Mutating a minibinder against Minus agglutinin

The starting design is a 67-residue minibinder with two helices and three strands, modelled against Minus agglutinin from Cystobacterineae (the target sequence may be a single domain of that protein).

Target sequence: MDVLVDGKHFDALQVGVRVLWEIKTDQFDTYSLFLQNQVANDEAEELREERDIATACGYGFVVGVSSAAHRAALLQREPRLTIVVTGCER

Starting design: SRRERNVRFAKRVGRKYLKETEEKSVRAALKRLLRALDEGKVSFTVTPDGDYLIVRVGDFFYVIPLA

Predicted starting complex, target first:
Amino acid sequence: MDVLVDGKHFDALQVGVRVLWEIKTDQFDTYSLFLQNQVANDEAEELREERDIATACGYGFVVGVSSAAHRAALLQREPRLTIVVTGCER
Amino acid sequence: SRRERNVRFAKRVGRKYLKETEEKSVRAALKRLLRALDEGKVSFTVTPDGDYLIVRVGDFFYVIPLA
Repeated sequence: MDVLVDGKHFDALQVGVRVLWEIKTDQFDTYSLFLQNQVANDEAEELREERDIATACGYGFVVGVSSAAHRAALLQREPRLTIVVTGCER
Repeated sequence: SRRERNVRFAKRVGRKYLKETEEKSVRAALKRLLRALDEGKVSFTVTPDGDYLIVRVGDFFYVIPLA
């Protein structure tokens, strides 16, 4: 179940304002450094594209992650993302 | 209880936004939230910074600002 914006599916919706979220629930800080680098690189590229779609359609865009380490890794690659540590895990 | 307060709060905000939103996919998502709240098929998480209540319904999330 998701929200569709301009052909893109988002897995979270902020209630009361036009803000879409992408919430990552993986336990990033348990991954090897190699896997962390691969995941952070792939996710940063994907999230940048999602932000561009959301903002082009008049939505704000926020990323939710389960740990501060995950937030730091993404911001290192895409410092303009808005990222909140949610504490949500699988 | 805190769960009961969270349910009442999420219902109030969900109903309010449903009245204000015309986009079909957003309206459908809000109706799913309200149904899930009525059925008790939700889990709640407050973010560590205290700024958001996150309501999980299946594989989807609803984010409700607390301030």

The binder's third strand pairs with the target's backbone, with hydrogen bonds from F61 to target D11 and L13, and from V63 to target L13 and V15. On one side of this pairing, binder V13, Y17, L30, Y62 and I64 surround target V15. On the other, binder T45, T47, P48, Y52 and I54 cover target W21, I23 and the stretch from V84 to C88.

All structures and binding effects here come from computational prediction, and none is measured. Each variant is compared with the baseline, the best design up to that point. Mutations always refer to the binder.

1. What does V63W do in the third strand?

Result: It ranks far worse, and the baseline stays. V63 hydrogen-bonds to the backbone of target L13 and V15 while its side chain rests against target Q14 and W21. With tryptophan, no reliable bound arrangement emerges. The large ring probably cannot fit without forcing the paired strands apart.

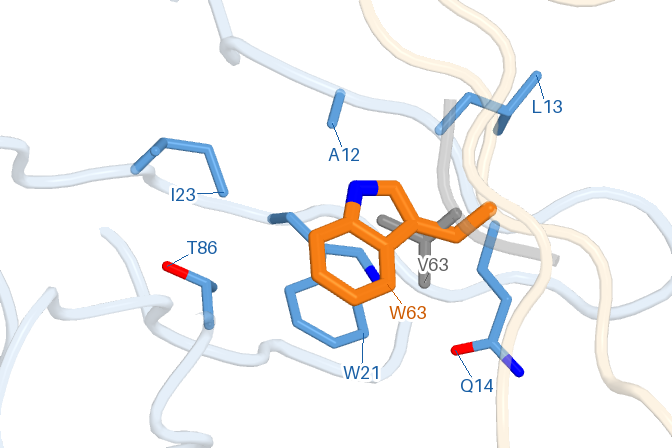
V63W near target L13, Q14 and W21, with the old side chain gray, the new one orange and target residues blue. Here and below, any dashes link polar atoms that lie close in one sampled model; some don't hold up in repeat predictions, and the text doesn't count them.

2. How does R56K, in the second strand, compare?

Result: The ranking is essentially unchanged, so it is not adopted. Arginine only grazes target E89, whereas lysine lies against target R90. Both are long and positively charged, and this peripheral site appears indifferent to the exchange.

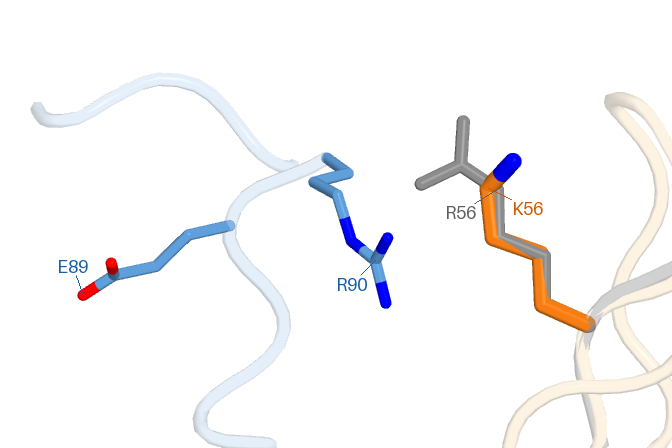
R56K beside target E89 and R90.

3. What follows from Y17V+F61L, in the first helix and third strand?

Result: The pair is predicted to destabilize the complex greatly and is dropped. Y17 covers target V15, G16 and V17 and hydrogen-bonds to the backbone of the last. F61 joins the strand pairing and contacts target A12 and I23. The variant cannot be placed confidently on the target. Losing aromatic surface is a plausible cause, though either mutation could be responsible.

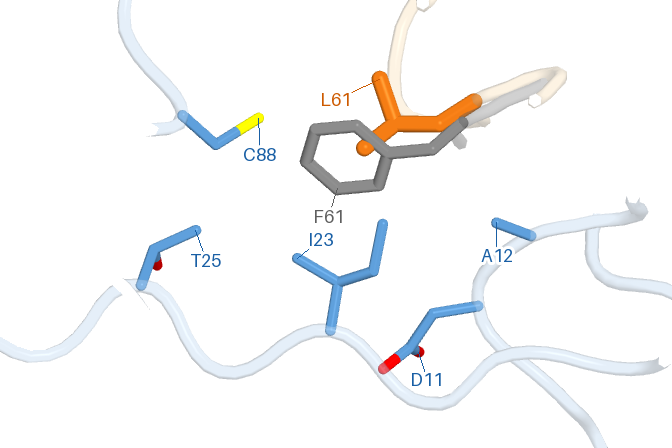
F61L with target D11, A12, I23, T25 and C88.

4. How does G14S+Y62F fare, also in the first helix and third strand?

Result: It is superior by the score and becomes the baseline. Serine, like the glycine before it, only brushes target V15. F62 keeps the tyrosine's contact with target V15 and adds target M1. Removing a hydroxyl may suit these nonpolar neighbors, but the two mutations are not tested separately.

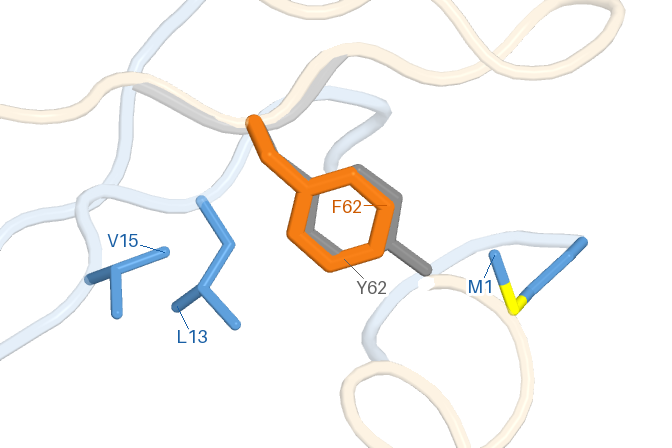
Y62F with target M1, L13 and V15.

5. What happens with I54Y in the second strand?

Result: Binding is predicted to weaken sharply, and I54 is retained. Isoleucine nestles against target I23, T86 and C88, while the tyrosine variant has no dependable binding geometry. A long, rigid ring probably overfills the space between them.

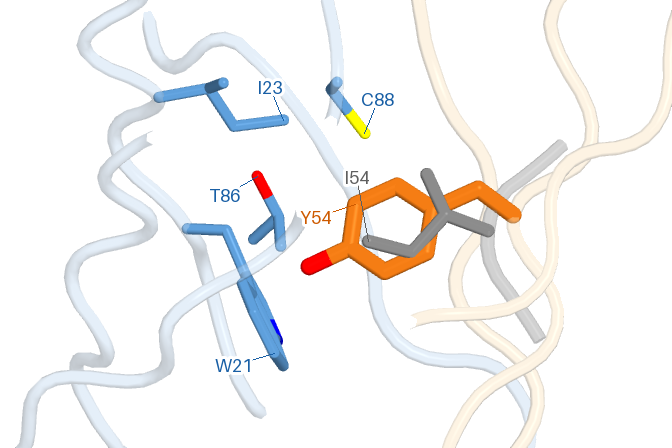
I54Y among target W21, I23, T86 and C88.

6. What is the effect of V26I in the second helix?

Result: The mutation is predicted to stabilize the complex and is carried forward. Both valine and isoleucine touch target L13. The extra methylene may fill this hydrophobic spot more snugly, although no new partner appears to explain the gain.

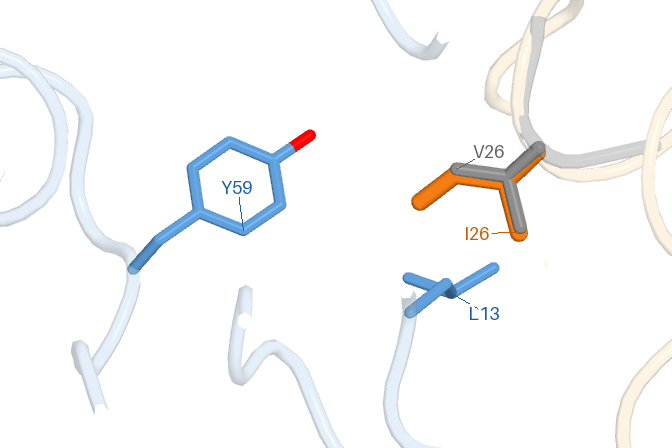
V26I near target L13 and Y59.

7. How does E23W, in the loop between the helices, compare?

Result: It is far inferior by the score and is set aside. E23 forms a salt bridge with target R18 and a hydrogen bond with target Y59. Tryptophan removes the charge and adds considerable bulk, and the model no longer settles on a trustworthy complex. Either change in chemistry could be the cause.

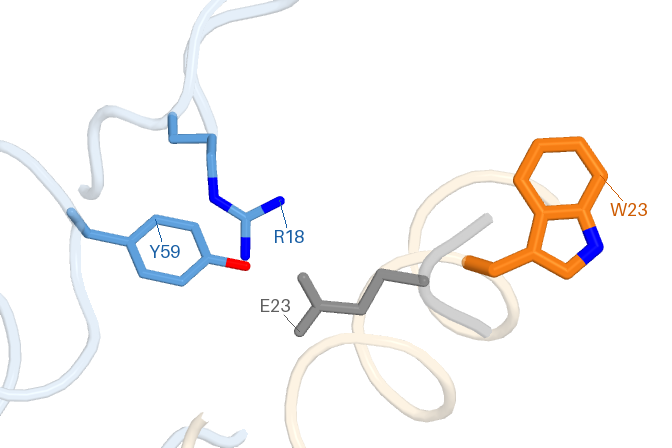
E23W beside target R18 and Y59.

8. What comes of E23D+I64F+P65L, spanning that loop and the third strand?

Result: This variant ranks far better, and all three mutations enter the baseline. The shorter D23 gives up the salt bridge and hydrogen bond and only skims target Y59. F64 contacts target V15, as isoleucine did, and L65 keeps only a faint version of proline's contact with target Q14. These contacts do not explain the gain. A broader ring against target V15, or a more regular strand without proline, might help, but no single mutation can be credited. The salt bridge is evidently dispensable in this combination.

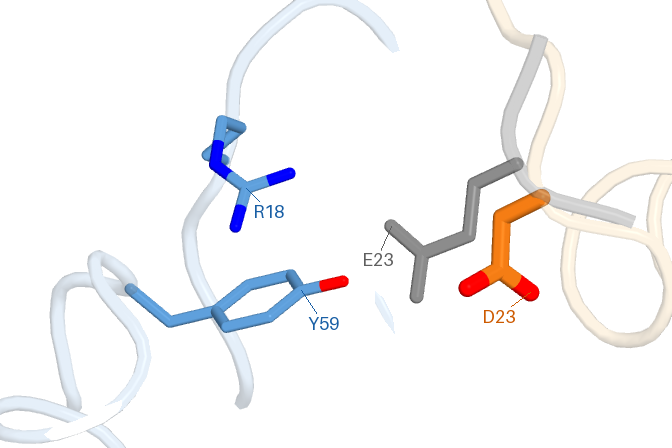
E23D beside target R18 and Y59.

9. What does D23W do in this baseline?

Result: It is predicted to destabilize the complex severely, so D23 remains. Aspartate has little contact to lose, just a light touch on target Y59, yet the tryptophan variant again lacks a credible bound structure. Together with variant 7, this suggests that the loop tolerates a bulky aromatic poorly, or benefits from a negative charge even without a salt bridge.

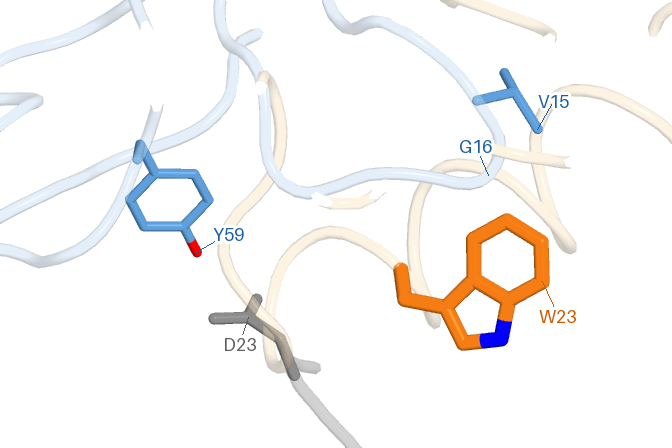
D23W laid onto the earlier design's pose, with target V15, G16 and Y59.

10. How does T47M fare in the loop after the first strand?

Result: The variant ranks much worse and is discarded. T47 rests on target V84 and T86. Methionine keeps both and reaches target W21, but binder Y52 loses its contact with target V84. The longer side chain may intrude on space that Y52 uses, showing how an added contact can come at a neighbor's expense.

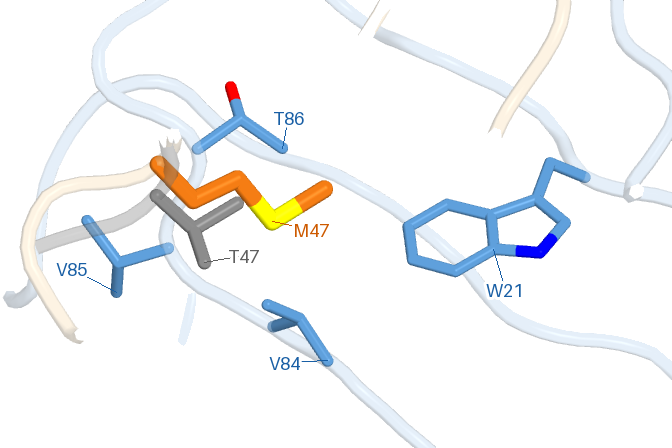
T47M with target W21, V84, V85 and T86.

11. What is the effect of I54V in the second strand?

Result: Predicted binding is about the same, and the baseline keeps isoleucine. Valine holds on to target C88 but no longer reaches target I23 or T86. Set beside I54Y, this suggests that the site accepts a little empty space much more readily than extra bulk.

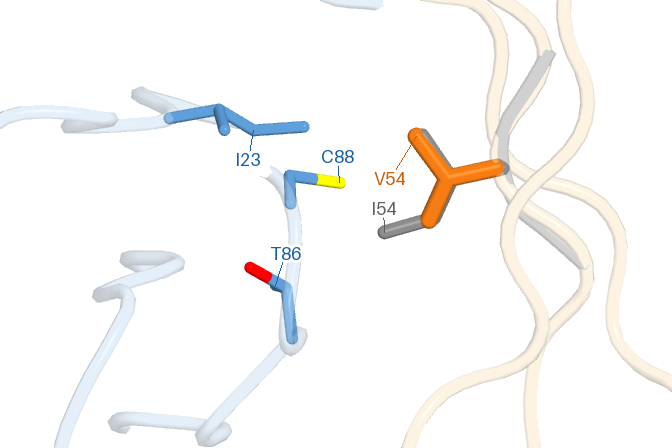
I54V with target I23, T86 and C88.

12. How does V63I compare in the third strand?

Result: It is inferior by the score, and valine stays. Isoleucine preserves the backbone hydrogen bonds and the contacts with target Q14 and W21, and adds target A12. However, binder I54 loses touch with target I23. Since I54V loses that contact without penalty, crowding at position 63 is the likelier explanation, in line with V63W.

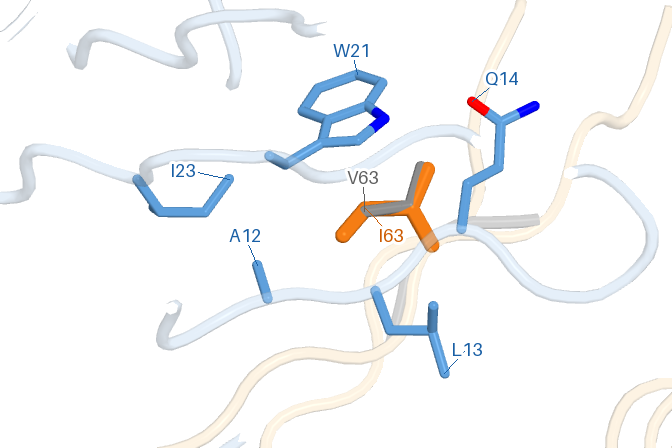
V63I among target A12, L13, Q14, W21 and I23.

13. What happens with T21V in the loop between the helices?

Result: It is predicted to strengthen binding and joins the baseline. Neither threonine nor valine makes lasting contact with the target. Elsewhere, binder S25 gains a hydrogen bond to the backbone of target L4, binder I26 reaches target V3, and binder A29 meets target M1, while binder T47 loses target V84. Swapping a hydroxyl for a methyl may act indirectly, seating the second helix closer to the target's N-terminus.

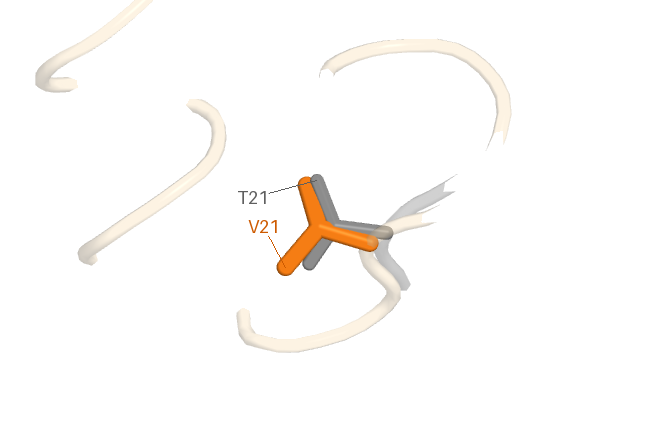
T21V, with no target residue close enough to be drawn.

14. What does F60H do in the third strand?

Result: It ranks level with the baseline and is not taken up. F60 spreads over target M1, D2, V3, D11, A12 and L13. Histidine retains target M1, D2 and D11, hydrogen-bonding to D2 and to the backbone of M1, while binder V57 loses target M1. The new polar interactions seem to offset the lost hydrophobic ones.

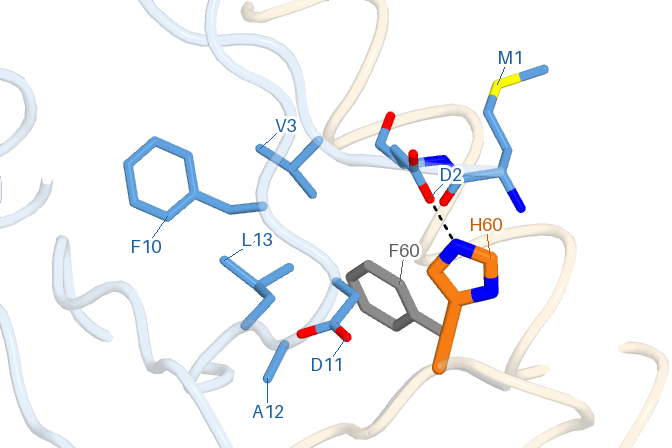
F60H near target M1, D2, V3, D11, A12 and L13.

15. How does L30V fare in the second helix?

Result: The score barely moves, and L30 is kept. Leucine touches target V15, whereas the shorter valine has no consistent partner on the target. Binder Y17, F62 and F64 may already cover that residue well enough.

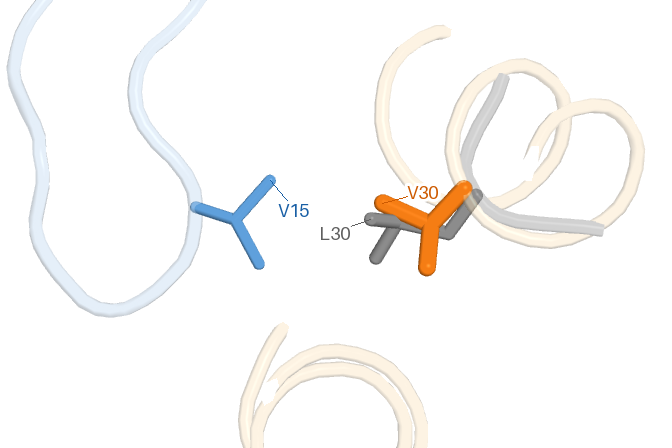
L30V near target V15.

16. What follows from Y17T+P48M+V63S, in a helix, a loop and a strand?

Result: The combination is predicted to weaken binding drastically and is rejected. It replaces the ring over target V15 and G16, the proline against target V85 and T86, and the valine against target Q14 and W21. No convincing docked structure remains. Serine offers less nonpolar surface than valine and favors strands less, but the damage cannot be assigned to one site.

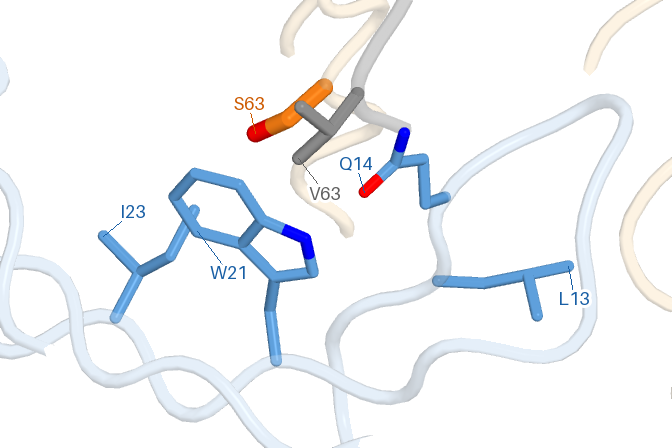
V63S laid onto the earlier design's pose, with target L13, Q14, W21 and I23.

17. How does F60K compare in the third strand?

Result: Predicted stability hardly changes, so phenylalanine stays. Lysine lies along target M1, D2 and D11 and forms a salt bridge with D11. It loses target V3, A12 and L13, and binder V57 again loses target M1. As with histidine, this mixed acidic and nonpolar patch appears to accept either kind of partner.

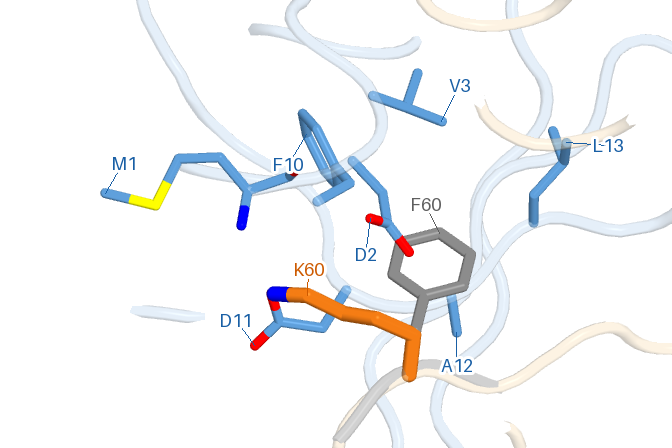
F60K near target M1, D2, V3, D11, A12 and L13.

18. What comes of Y17P+V63T, in the first helix and third strand?

Result: It ranks far worse, leaving the baseline unchanged. P17 only grazes target V15 and G16 and loses the hydrogen bond to target V17. T63 keeps valine's contacts and adds a hydrogen bond to target W21. The binder shifts, breaking the contacts of its A29, I54 and F61 with target M1, I23 and T25, respectively. Proline may both distort the helix and uncover the target's loop, though a cost from threonine cannot be excluded.

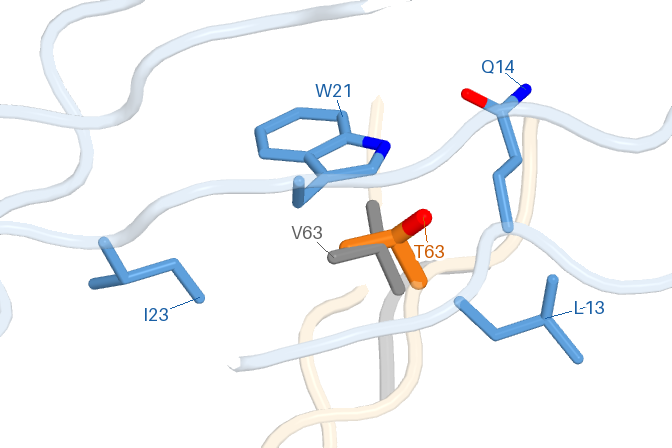
V63T with target L13, Q14, W21 and I23.

The best design overall is variant 13, which carries G14S+T21V+E23D+V26I+Y62F+I64F+P65L. It ranks far better than the start, and its interface is predicted with confidence.

Final design: SRRERNVRFAKRVSRKYLKEVEDKSIRAALKRLLRALDEGKVSFTVTPDGDYLIVRVGDFFFVFLLA

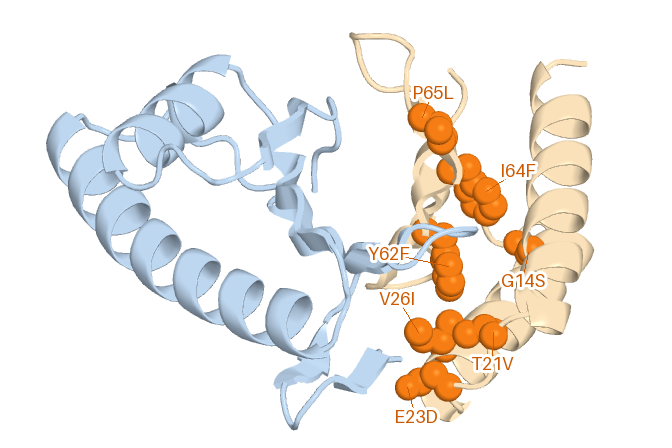
The whole final complex, with the target pale blue, the binder pale orange and side chains that differ from the start as orange spheres.

Against this target, the predictions favor a binder strand that pairs with target D11, L13 and V15 through F61 and V63, with a compact valine at 63. They favor aromatic cover for target V15 from binder Y17, F62 and F64, although these residues are only ever changed alongside others. Every variant lacking Y17 ranks far worse. Isoleucine at binder 26 suits target V3 and L13, and valine at 21 appears to help indirectly.

Along target V84 to C88, the predictions favor threonine at binder 47 and isoleucine or valine at 54, with P48 and Y52 completing the contact. There is more freedom at binder 60 (phenylalanine, histidine or lysine), 56 (arginine or lysine) and 30 (leucine or valine). The main thing to avoid is added bulk at binder 23, 47, 54 and 63, even where a larger side chain reaches another target residue.